Reading a nanobody interface on a cold-shock domain, one mutant at a time

How does a binder hold a surface that is both greasy and highly charged? The target here is a CSD (cold-shock domain) protein, a fold known for binding single-stranded nucleic acids. The site studied places the aromatic residues W8, Y15, F17, F28 and H30 among the basic residues K7, K13, R56 and R59, with the acids D26, D44 and D57 close by. A binder therefore has to cover flat rings while setting the right charge against each charged neighbour. The binder is a nanobody, which reaches the target through its loops CDR1, CDR2 and CDR3. Nobody has measured binding here: the structures and the effects described all come from a prediction model.

Residues are numbered sequentially along each chain. Each mutant is compared with the baseline, meaning the best design so far, and replaces it only if predicted to be better.

Target sequence: MPTGTVKWFNTTKGYGFIAPEGGGSDVFVHISAVERSGLTGLADDQKVSFELAEGRDGRQMASDLKLL

Starting nanobody, the first baseline: QVQLVESGGGLVQTGGSLRLSCAASGRSIRDYIMGWFRQAPGKEREFVSSILVAYDLTFYANSVKGRFTISRDNAKNTVYLQMNSLKAEDTAVYYCAAFSERTRDLEDVKNAAYWGQGTQVTVSS

The predicted pose of the binder on its target:
Amino acid sequence: MPTGTVKWFNTTKGYGFIAPEGGGSDVFVHISAVERSGLTGLADDQKVSFELAEGRDGRQMASDLKLL
Amino acid sequence: QVQLVESGGGLVQTGGSLRLSCAASGRSIRDYIMGWFRQAPGKEREFVSSILVAYDLTFYANSVKGRFTISRDNAKNTVYLQMNSLKAEDTAVYYCAAFSERTRDLEDVKNAAYWGQGTQVTVSS
């Protein structure tokens, strides 16, 4: 189960990035996925678990977020 | 090492439409946040619209919402700004900009990595 740390989340623009544990490219997260996970937003440096979902353009994005 | 060239500016009457293009070379626009800014004489350059190309996520300044549409064509490595219902206050030089995908504040002109040379849009009554 992928885990990582929220690099930043821009609540006004509704998106942010998660730095995955163990390295690799940062993972995009949209506010719609945050809200579907029962959350209202993400704080900088928050540790999370998440699933990877394929976005419209084939890029991977975070889904099913849980605060750790 | 990204070069941006704007085109499509011109003279148009109030209520008219214009479509701007920003052709990029050097690197794929998919790796950037692409944006449009504008500068009227005697004013600071201001944010108009942006797109996180890889995620098709768009943003607009309040003054242009509902009238302007940003889009892209990845095969042509080009970003567009469709401007409808033009007003006199839209008169400006329009600049294309590229930001790192990781840029948190993409409305701040100081964060842009690359700029085009601009294209003039003039809206007359």

1. R30S in CDR1, L57V in CDR2, and R102L and E107D in CDR3 are made together. Label this variant as gain, loss or neutral with respect to binding.
Result: Loss, by prediction. In the baseline, R30 forms a salt bridge with the target's D57, and L57 covers Y15, F28 and H30. S30 hardly reaches the target, and the shorter V57 keeps only F28. L102 trades a salt bridge with D26 for contact with F17, while D107 still pairs with K13. The binder's D31 and E101 also lose their salt bridges with R59. The lost charge pairing probably matters, though four changes share the blame.

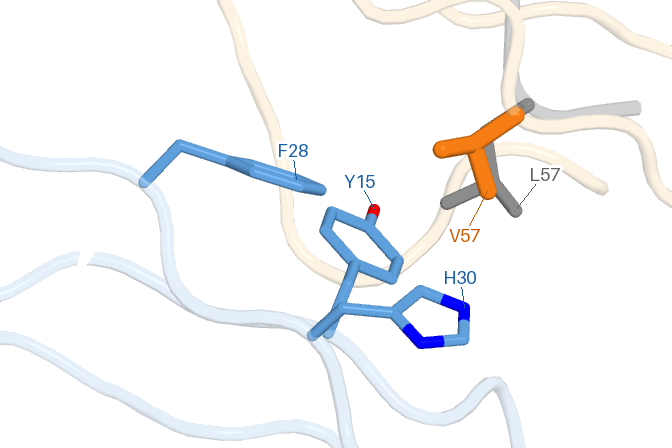
Close-up of L57V, with the old side chain in gray, the new one in orange and the target's Y15, F28 and H30 in blue. These views use one predicted model apiece and draw its polar contacts as dashes; the text goes by what most predictions agree on, which may be fewer bonds.

2. A54Y and Y55F in CDR2 are combined with E101Y in CDR3. For binding to the target, is this mutant an upgrade or a downgrade?
Result: A downgrade, the model predicts. Y54 still lies against the target's R59 and adds a backbone hydrogen bond to it. F55 keeps its cover of F28, R59 and M61 but, without a hydroxyl, loses its hydrogen bond to R59. Y101 turns to F17, giving up the salt bridge of E101 with R59, and D31 loses its own. A likely reason is that R59 is left without acidic partners.

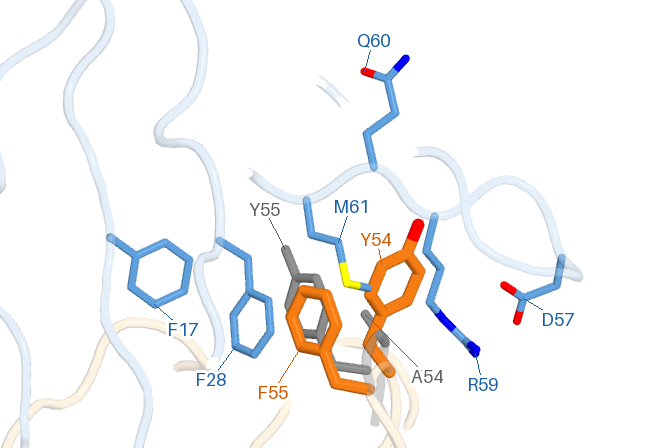
Close-up of Y55F and A54Y beside the target's F17, F28, D57, R59, Q60 and M61.

3. R30Y in CDR1, L57I in CDR2, and R102N and T103N in CDR3 are introduced together. Should this combination be avoided?
Result: Yes, predicted binding drops. In the baseline, R30 pairs with the target's D57, L57 covers Y15, F28 and H30, R102 pairs with D26, and T103 just grazes W8 and Y15. The model does not place the mutant reliably, so its new contacts cannot be read. Y30 and N102 carry no charge to replace the two salt bridges, which may contribute.

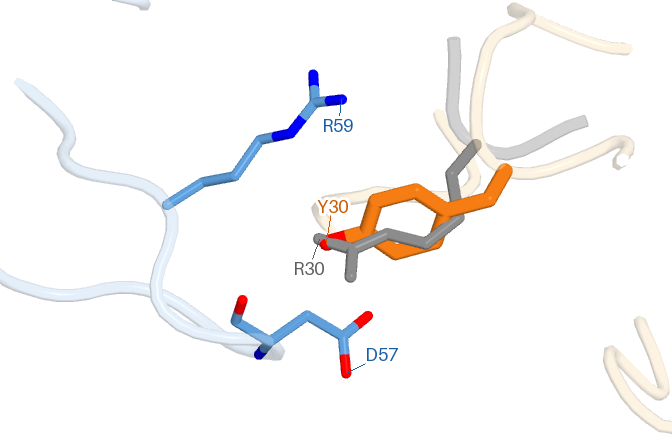
Close-up of R30Y near the target's D57 and R59.

4. Two CDR3 positions change: E101K and L106Y. Is this binder improved by the pair?
Result: It appears not; binding is predicted to worsen. E101 forms a salt bridge with the target's R59, whereas K101 sets a positive charge near that same arginine. Y106 keeps the contact of L106 with Y15 and adds K13, but the neighbouring E107 no longer lies against K13. Repulsion between K101 and R59 is the plainest candidate for the loss, although the pair was not separated.

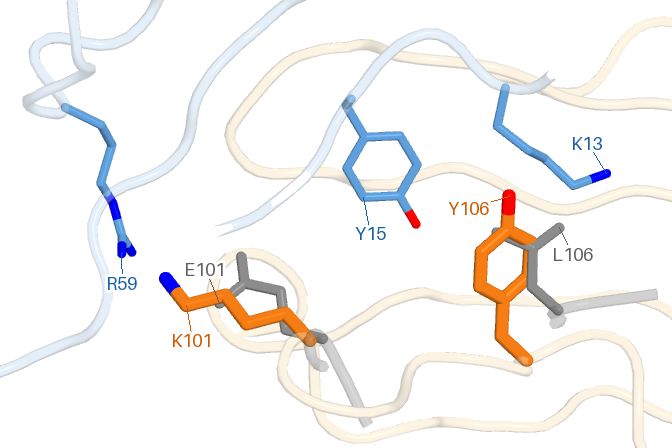
Close-up of E101K and L106Y with the target's K13, Y15 and R59.

5. Four CDR3 changes come together: R102D, L106I, D108N and V109E. Is this mutant harmful or helpful to the complex with the target?
Result: Helpful, by prediction, so it becomes the baseline. R102 pairs with the target's D26 but sits near the like charge of K7. D102 reverses this: it forms a salt bridge with K7 and a backbone hydrogen bond to W8, at the price of lying near D26. I106 moves from Y15 to K13, and positions 108 and 109 have no steady contact before or after. The new bond with K7 may well help, but the gain belongs to the set.

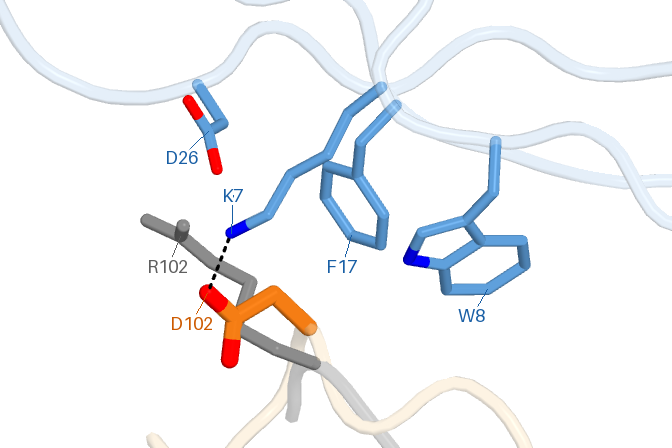
Close-up of R102D with the target's K7, W8, F17 and D26.

6. A54D in CDR2 joins E101W and R104I in CDR3. Explain what this mutant does to the binding of the binder.
Result: It is predicted to impair binding severely. In the baseline, A54 lies against the target's R59, E101 forms a salt bridge with R59, and R104 covers W8 while pairing with D44. The model finds no dependable placement for the mutant, so the fate of these contacts is unknown. I104 cannot pair with D44, which is one plausible cost among the three changes.

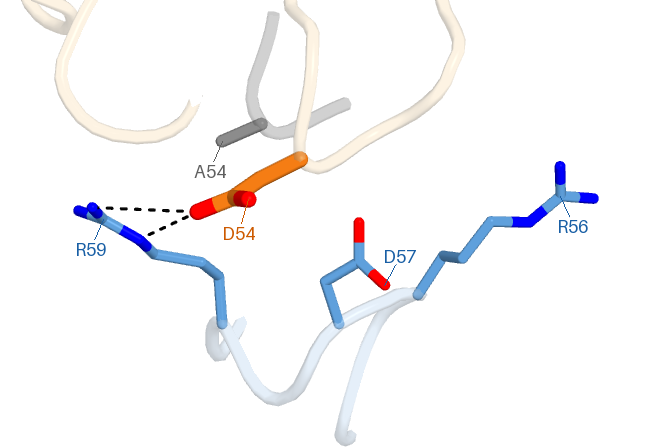
Close-up of A54D near the target's R56, D57 and R59.

7. R30S in CDR1, L57V in CDR2, and D102L and I106T in CDR3 are made together. Label this variant as gain, loss or neutral with respect to binding.
Result: Loss, and a large one by prediction. The baseline uses R30 against the target's D57, L57 on Y15, F28 and H30, D102 with K7, and I106 on K13. No trustworthy arrangement emerges for the mutant. S30 and L102 are uncharged, so neither salt bridge can be rebuilt by those residues, a likely part of the problem.

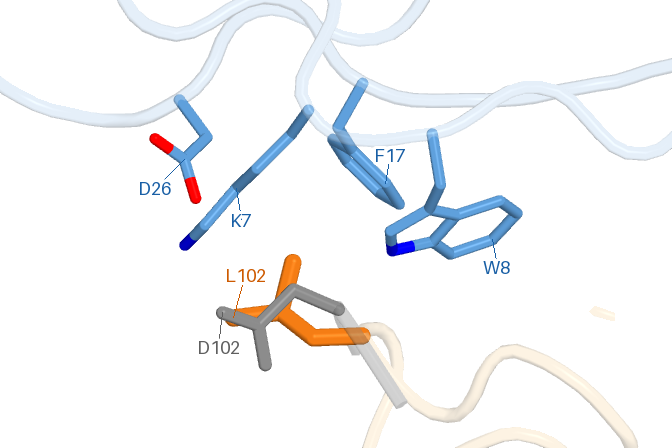
Close-up of D102L with the target's K7, W8, F17 and D26.

8. R104H and I106L are both in CDR3. For binding to the target, is this mutant an upgrade or a downgrade?
Result: A downgrade, the model expects. H104 still covers the target's W8 but loses the salt bridge that R104 makes with D44. L106 gives up K13 for a faint touch on Y15, and E107 also stops lying against K13. The missing partner for D44 is a reasonable suspect, with the weaker hold on K13 as another.

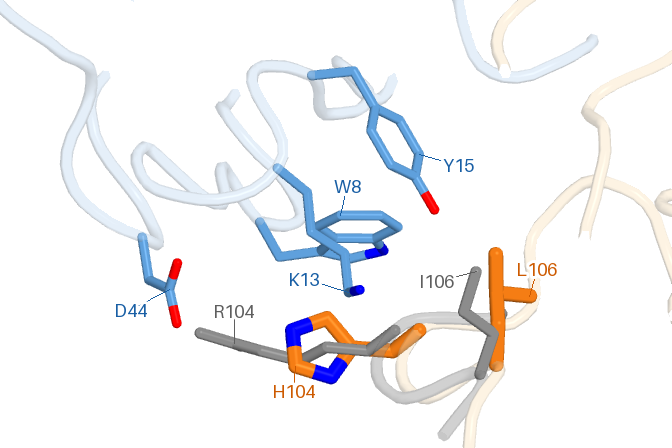
Close-up of R104H and I106L with the target's W8, K13, Y15 and D44.

9. A54Y and Y55G in CDR2 are combined with R104K and I106Y in CDR3. Should this combination be avoided?
Result: Yes, predicted binding drops sharply. In the baseline, Y55 covers the target's F28, R59 and M61, A54 lies on R59, R104 serves W8 and D44, and I106 rests on K13. The mutant's own pose is too uncertain to interpret. G55 has no side chain with which to cover the target, so the loss of Y55 may weigh heavily here.

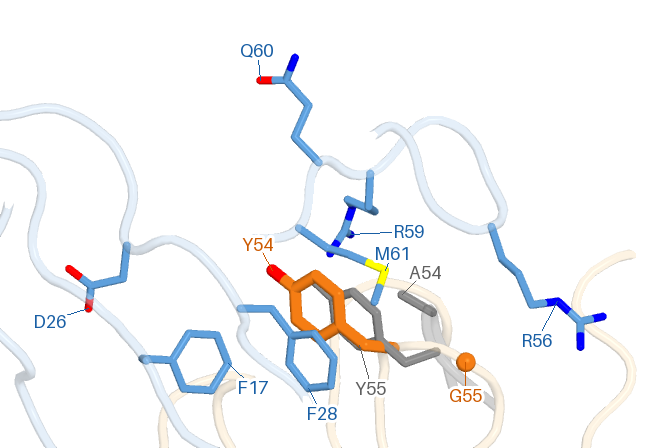
Close-up of A54Y and Y55G, the variant laid onto the earlier design's pose, near the target's F17, D26, F28, R56, R59, Q60 and M61.

10. I33T in CDR1 is paired with S100D in CDR3. Is this binder improved by the two changes?
Result: It appears so, by prediction, and the mutant becomes the baseline. Yet I33 only grazes the target's Y15, T33 has no steady contact, and position 100 has none before or after. The one other shift is that L57 no longer touches H30. The contacts do not explain this gain.

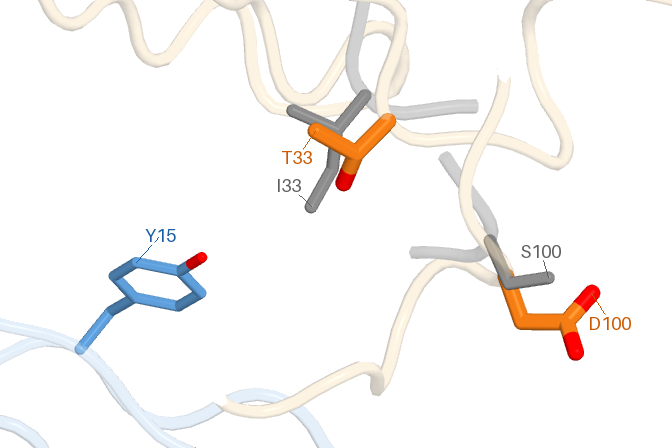
Close-up of I33T and S100D near the target's Y15.

11. L57V in CDR2 is made with I106T and E107D in CDR3. Is this mutant harmful or helpful to the complex with the target?
Result: Harmful, the prediction says. V57 keeps the target's Y15 but loses F28. T106 makes only a slight contact with K13, and D107 holds its salt bridge with K13 without lying against it. Elsewhere the binder's R72 gains a salt bridge with D57, and E101 reaches F17. Those additions do not rescue the mutant, perhaps because the smaller side chains cover less of the surface.

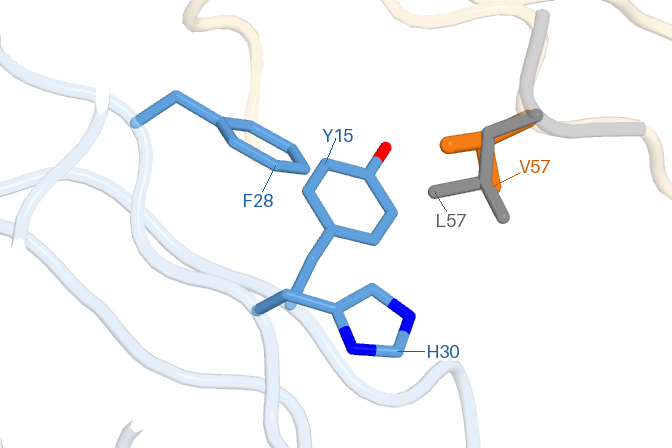
Close-up of L57V with the target's Y15, F28 and H30.

12. Two CDR2 positions change: L57V and F59I. Explain what this mutant does to the binding of the binder.
Result: It is predicted to leave binding about unchanged, so the baseline stays. V57 here keeps both the target's Y15 and F28. I59 holds K13 but loses the contact of F59 with Y15, while Y55 gains a hydrogen bond to the backbone of Q60. That new bond may offset the lost ring contact.

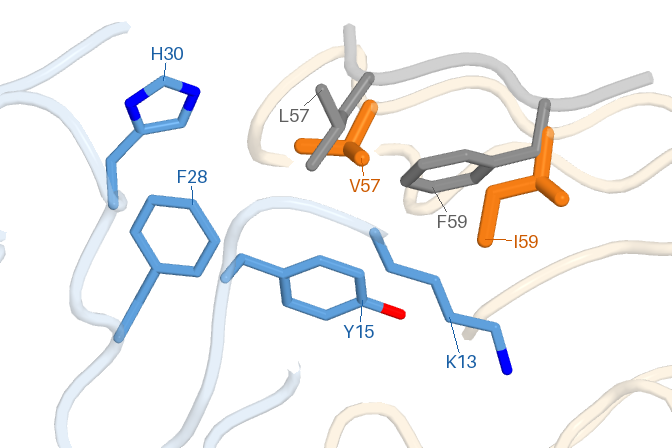
Close-up of L57V and F59I with the target's K13, Y15, F28 and H30.

13. L52I, Y55T and F59K in CDR2 join D102I in CDR3. Label this variant as gain, loss or neutral with respect to binding.
Result: Loss, predicted to be large. The baseline places L52 on the target's Y15 and F28, Y55 on F28, R59 and M61, F59 on K13 and Y15, and D102 in a salt bridge with K7. The model gives the mutant no clear pose. K59 would bring a positive charge to the neighbourhood of K13, and I102 has none to offer K7, so poorer charge matching is a fair inference.

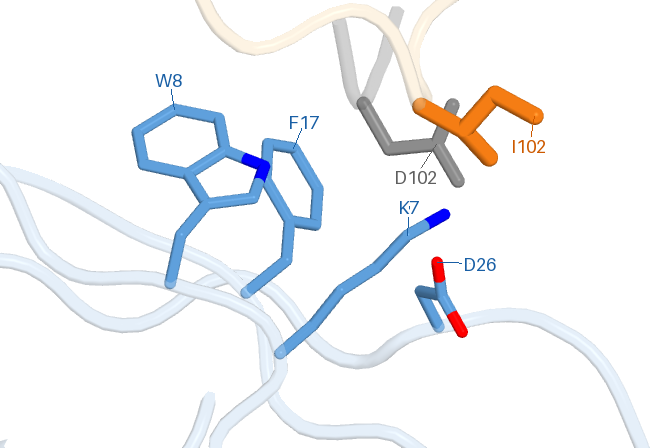
Close-up of D102I, the variant laid onto the earlier design's pose, with the target's K7, W8, F17 and D26.

14. Three CDR2 positions change: L52I, D56G and L57G. For binding to the target, is this mutant an upgrade or a downgrade?
Result: A downgrade, by prediction. I52 keeps the target's Y15 but loses F28. The binder's D56 had a salt bridge with the target's R56, and G56 has no steady contact. G57 likewise loses both Y15 and F28. Glycine has no side chain to carry charge or cover a ring, which probably accounts for much of the loss.

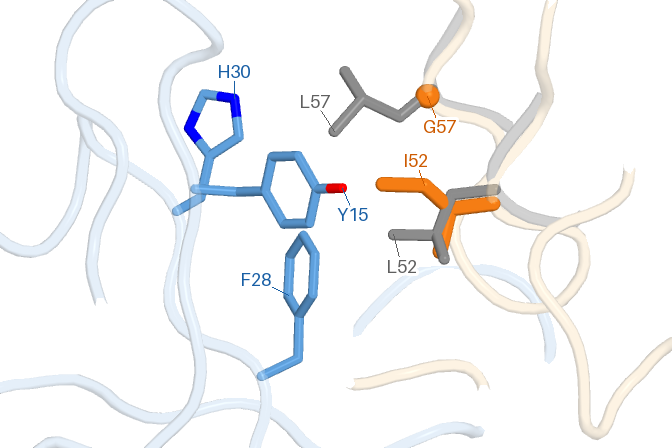
Close-up of L52I and L57G with the target's Y15, F28 and H30.

15. L52I and Y55D in CDR2 are combined with D102S in CDR3. Should this combination be avoided?
Result: Yes, binding is predicted to fall steeply. Y55 covers the target's F28, R59 and M61 in the baseline, L52 covers Y15 and F28, and D102 pairs with K7. Again the mutant's pose cannot be trusted. D55 would replace an aromatic ring with a small charged group beside greasy F28 and M61, a poor match that may contribute.

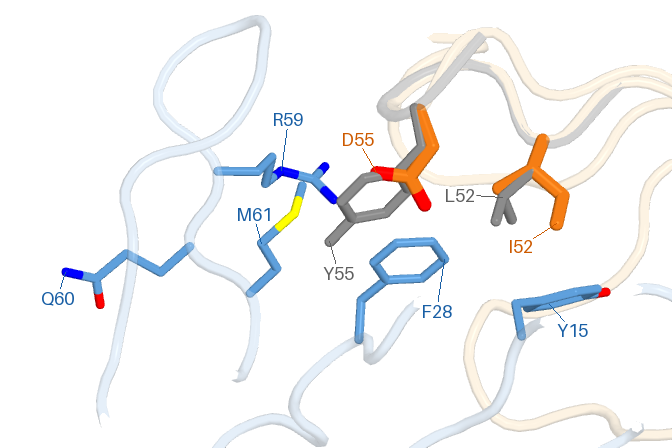
Close-up of Y55D and L52I, the variant laid onto the earlier design's pose, with the target's Y15, F28, R59, Q60 and M61.

16. A54T and F59V in CDR2 are made with R104T and I106T in CDR3. Is this binder improved by the set?
Result: It appears not; binding is predicted to worsen greatly. T54 still lies on the target's R59, and T106 touches K13 only lightly. V59 keeps K13 but loses Y15. T104 stays on W8 but, being uncharged, loses the salt bridge with D44. That last loss is a likely contributor, though the surviving contacts do not fully explain so large a fall.

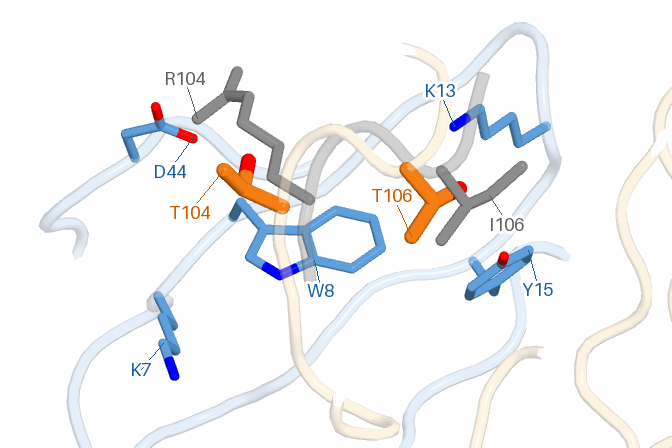
Close-up of R104T and I106T with the target's K7, W8, K13, Y15 and D44.

17. F59V in CDR2 is paired with I106V in CDR3. Is this mutant harmful or helpful to the complex with the target?
Result: Neither; it is predicted to be roughly neutral, and the baseline stays. V59 keeps the target's K13 but loses Y15, V106 grazes K13, and E107 drops its salt bridge with K13. In return, Y55 bonds to the backbone of Q60, L57 reaches H30 and E101 reaches F17. The gains and losses may simply balance.

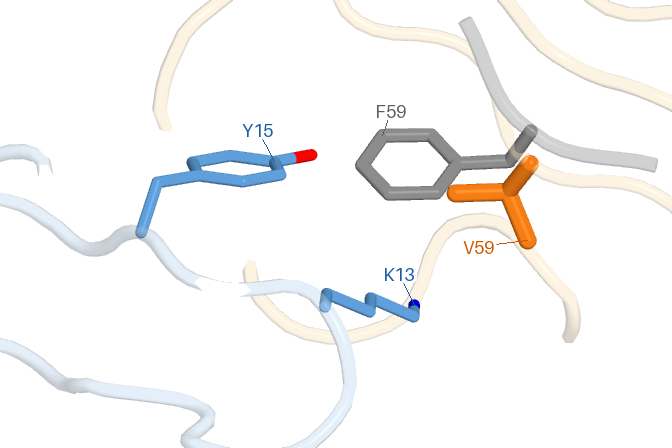
Close-up of F59V with the target's K13 and Y15.

18. S28T in CDR1 is combined with F99I and E101W in CDR3. Explain what this mutant does to the binding of the binder.
Result: It is predicted to enhance binding, and it becomes the baseline. W101 exchanges the salt bridge of E101 with the target's R59 for contact with F17. Y55 gains a hydrogen bond to the backbone of Q60, and I106 settles on K13. Positions 28 and 99 have no steady contact before or after. Aromatic W101 suits aromatic F17, a plausible source of the gain, but the three changes were not tested apart.

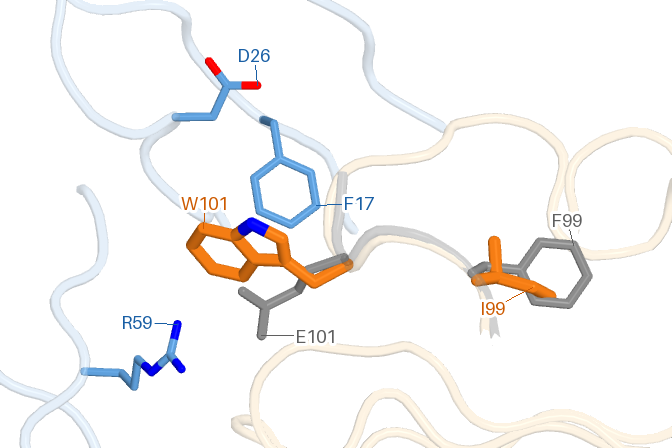
Close-up of E101W and F99I with the target's F17, D26 and R59.

The last mutant is the overall best, and it is predicted to be far better than the starting design. It carries S28T, I33T, F99I, S100D, E101W, R102D, L106I, D108N and V109E.

Final nanobody: QVQLVESGGGLVQTGGSLRLSCAASGRTIRDYTMGWFRQAPGKEREFVSSILVAYDLTFYANSVKGRFTISRDNAKNTVYLQMNSLKAEDTAVYYCAAIDWDTRDIENEKNAAYWGQGTQVTVSS

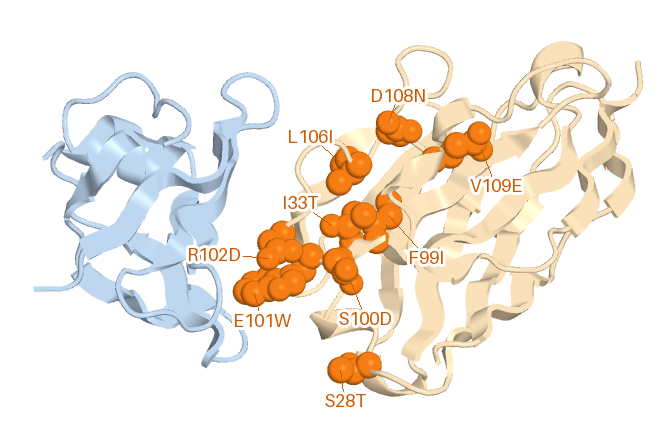
The whole final complex, with the target in pale blue, the binder in pale orange and the side chains that differ from the start as orange spheres.

What does this target want from a binder? The predictions favor greasy cover from CDR2: L52 and L57 on Y15 and F28, and aromatic Y55 across F28, R59 and M61. Every replacement tried at 52 or 55 came with a predicted loss, always in company. Position 57 tolerates valine in one pairing, but glycine fared badly. Position 59 accepts isoleucine or valine in place of phenylalanine when little else changes.

Charge should be matched residue by residue. The predictions favor an acid at 102 facing K7, arginine at 104 for W8 and D44, arginine at 30 for D57, and acids at 31, 56 and 107 for R59, R56 and K13. Position 31 was never varied, and the evidence for the others comes from combined changes. At 101, tryptophan on F17 is favored in the final setting, where D31 still pairs with R59; tryptophan and tyrosine there both sat in losing combinations earlier. At 106, a modest greasy side chain such as isoleucine or valine looks suitable.

What is best avoided? The predictions disfavor a positive charge facing R59, uncharged residues at 102 or 104, glycine in the CDR2 contact surface, and many simultaneous swaps among contact residues. Some predicted gains also arrived with changes that touch nothing, a reminder that contacts tell only part of the story.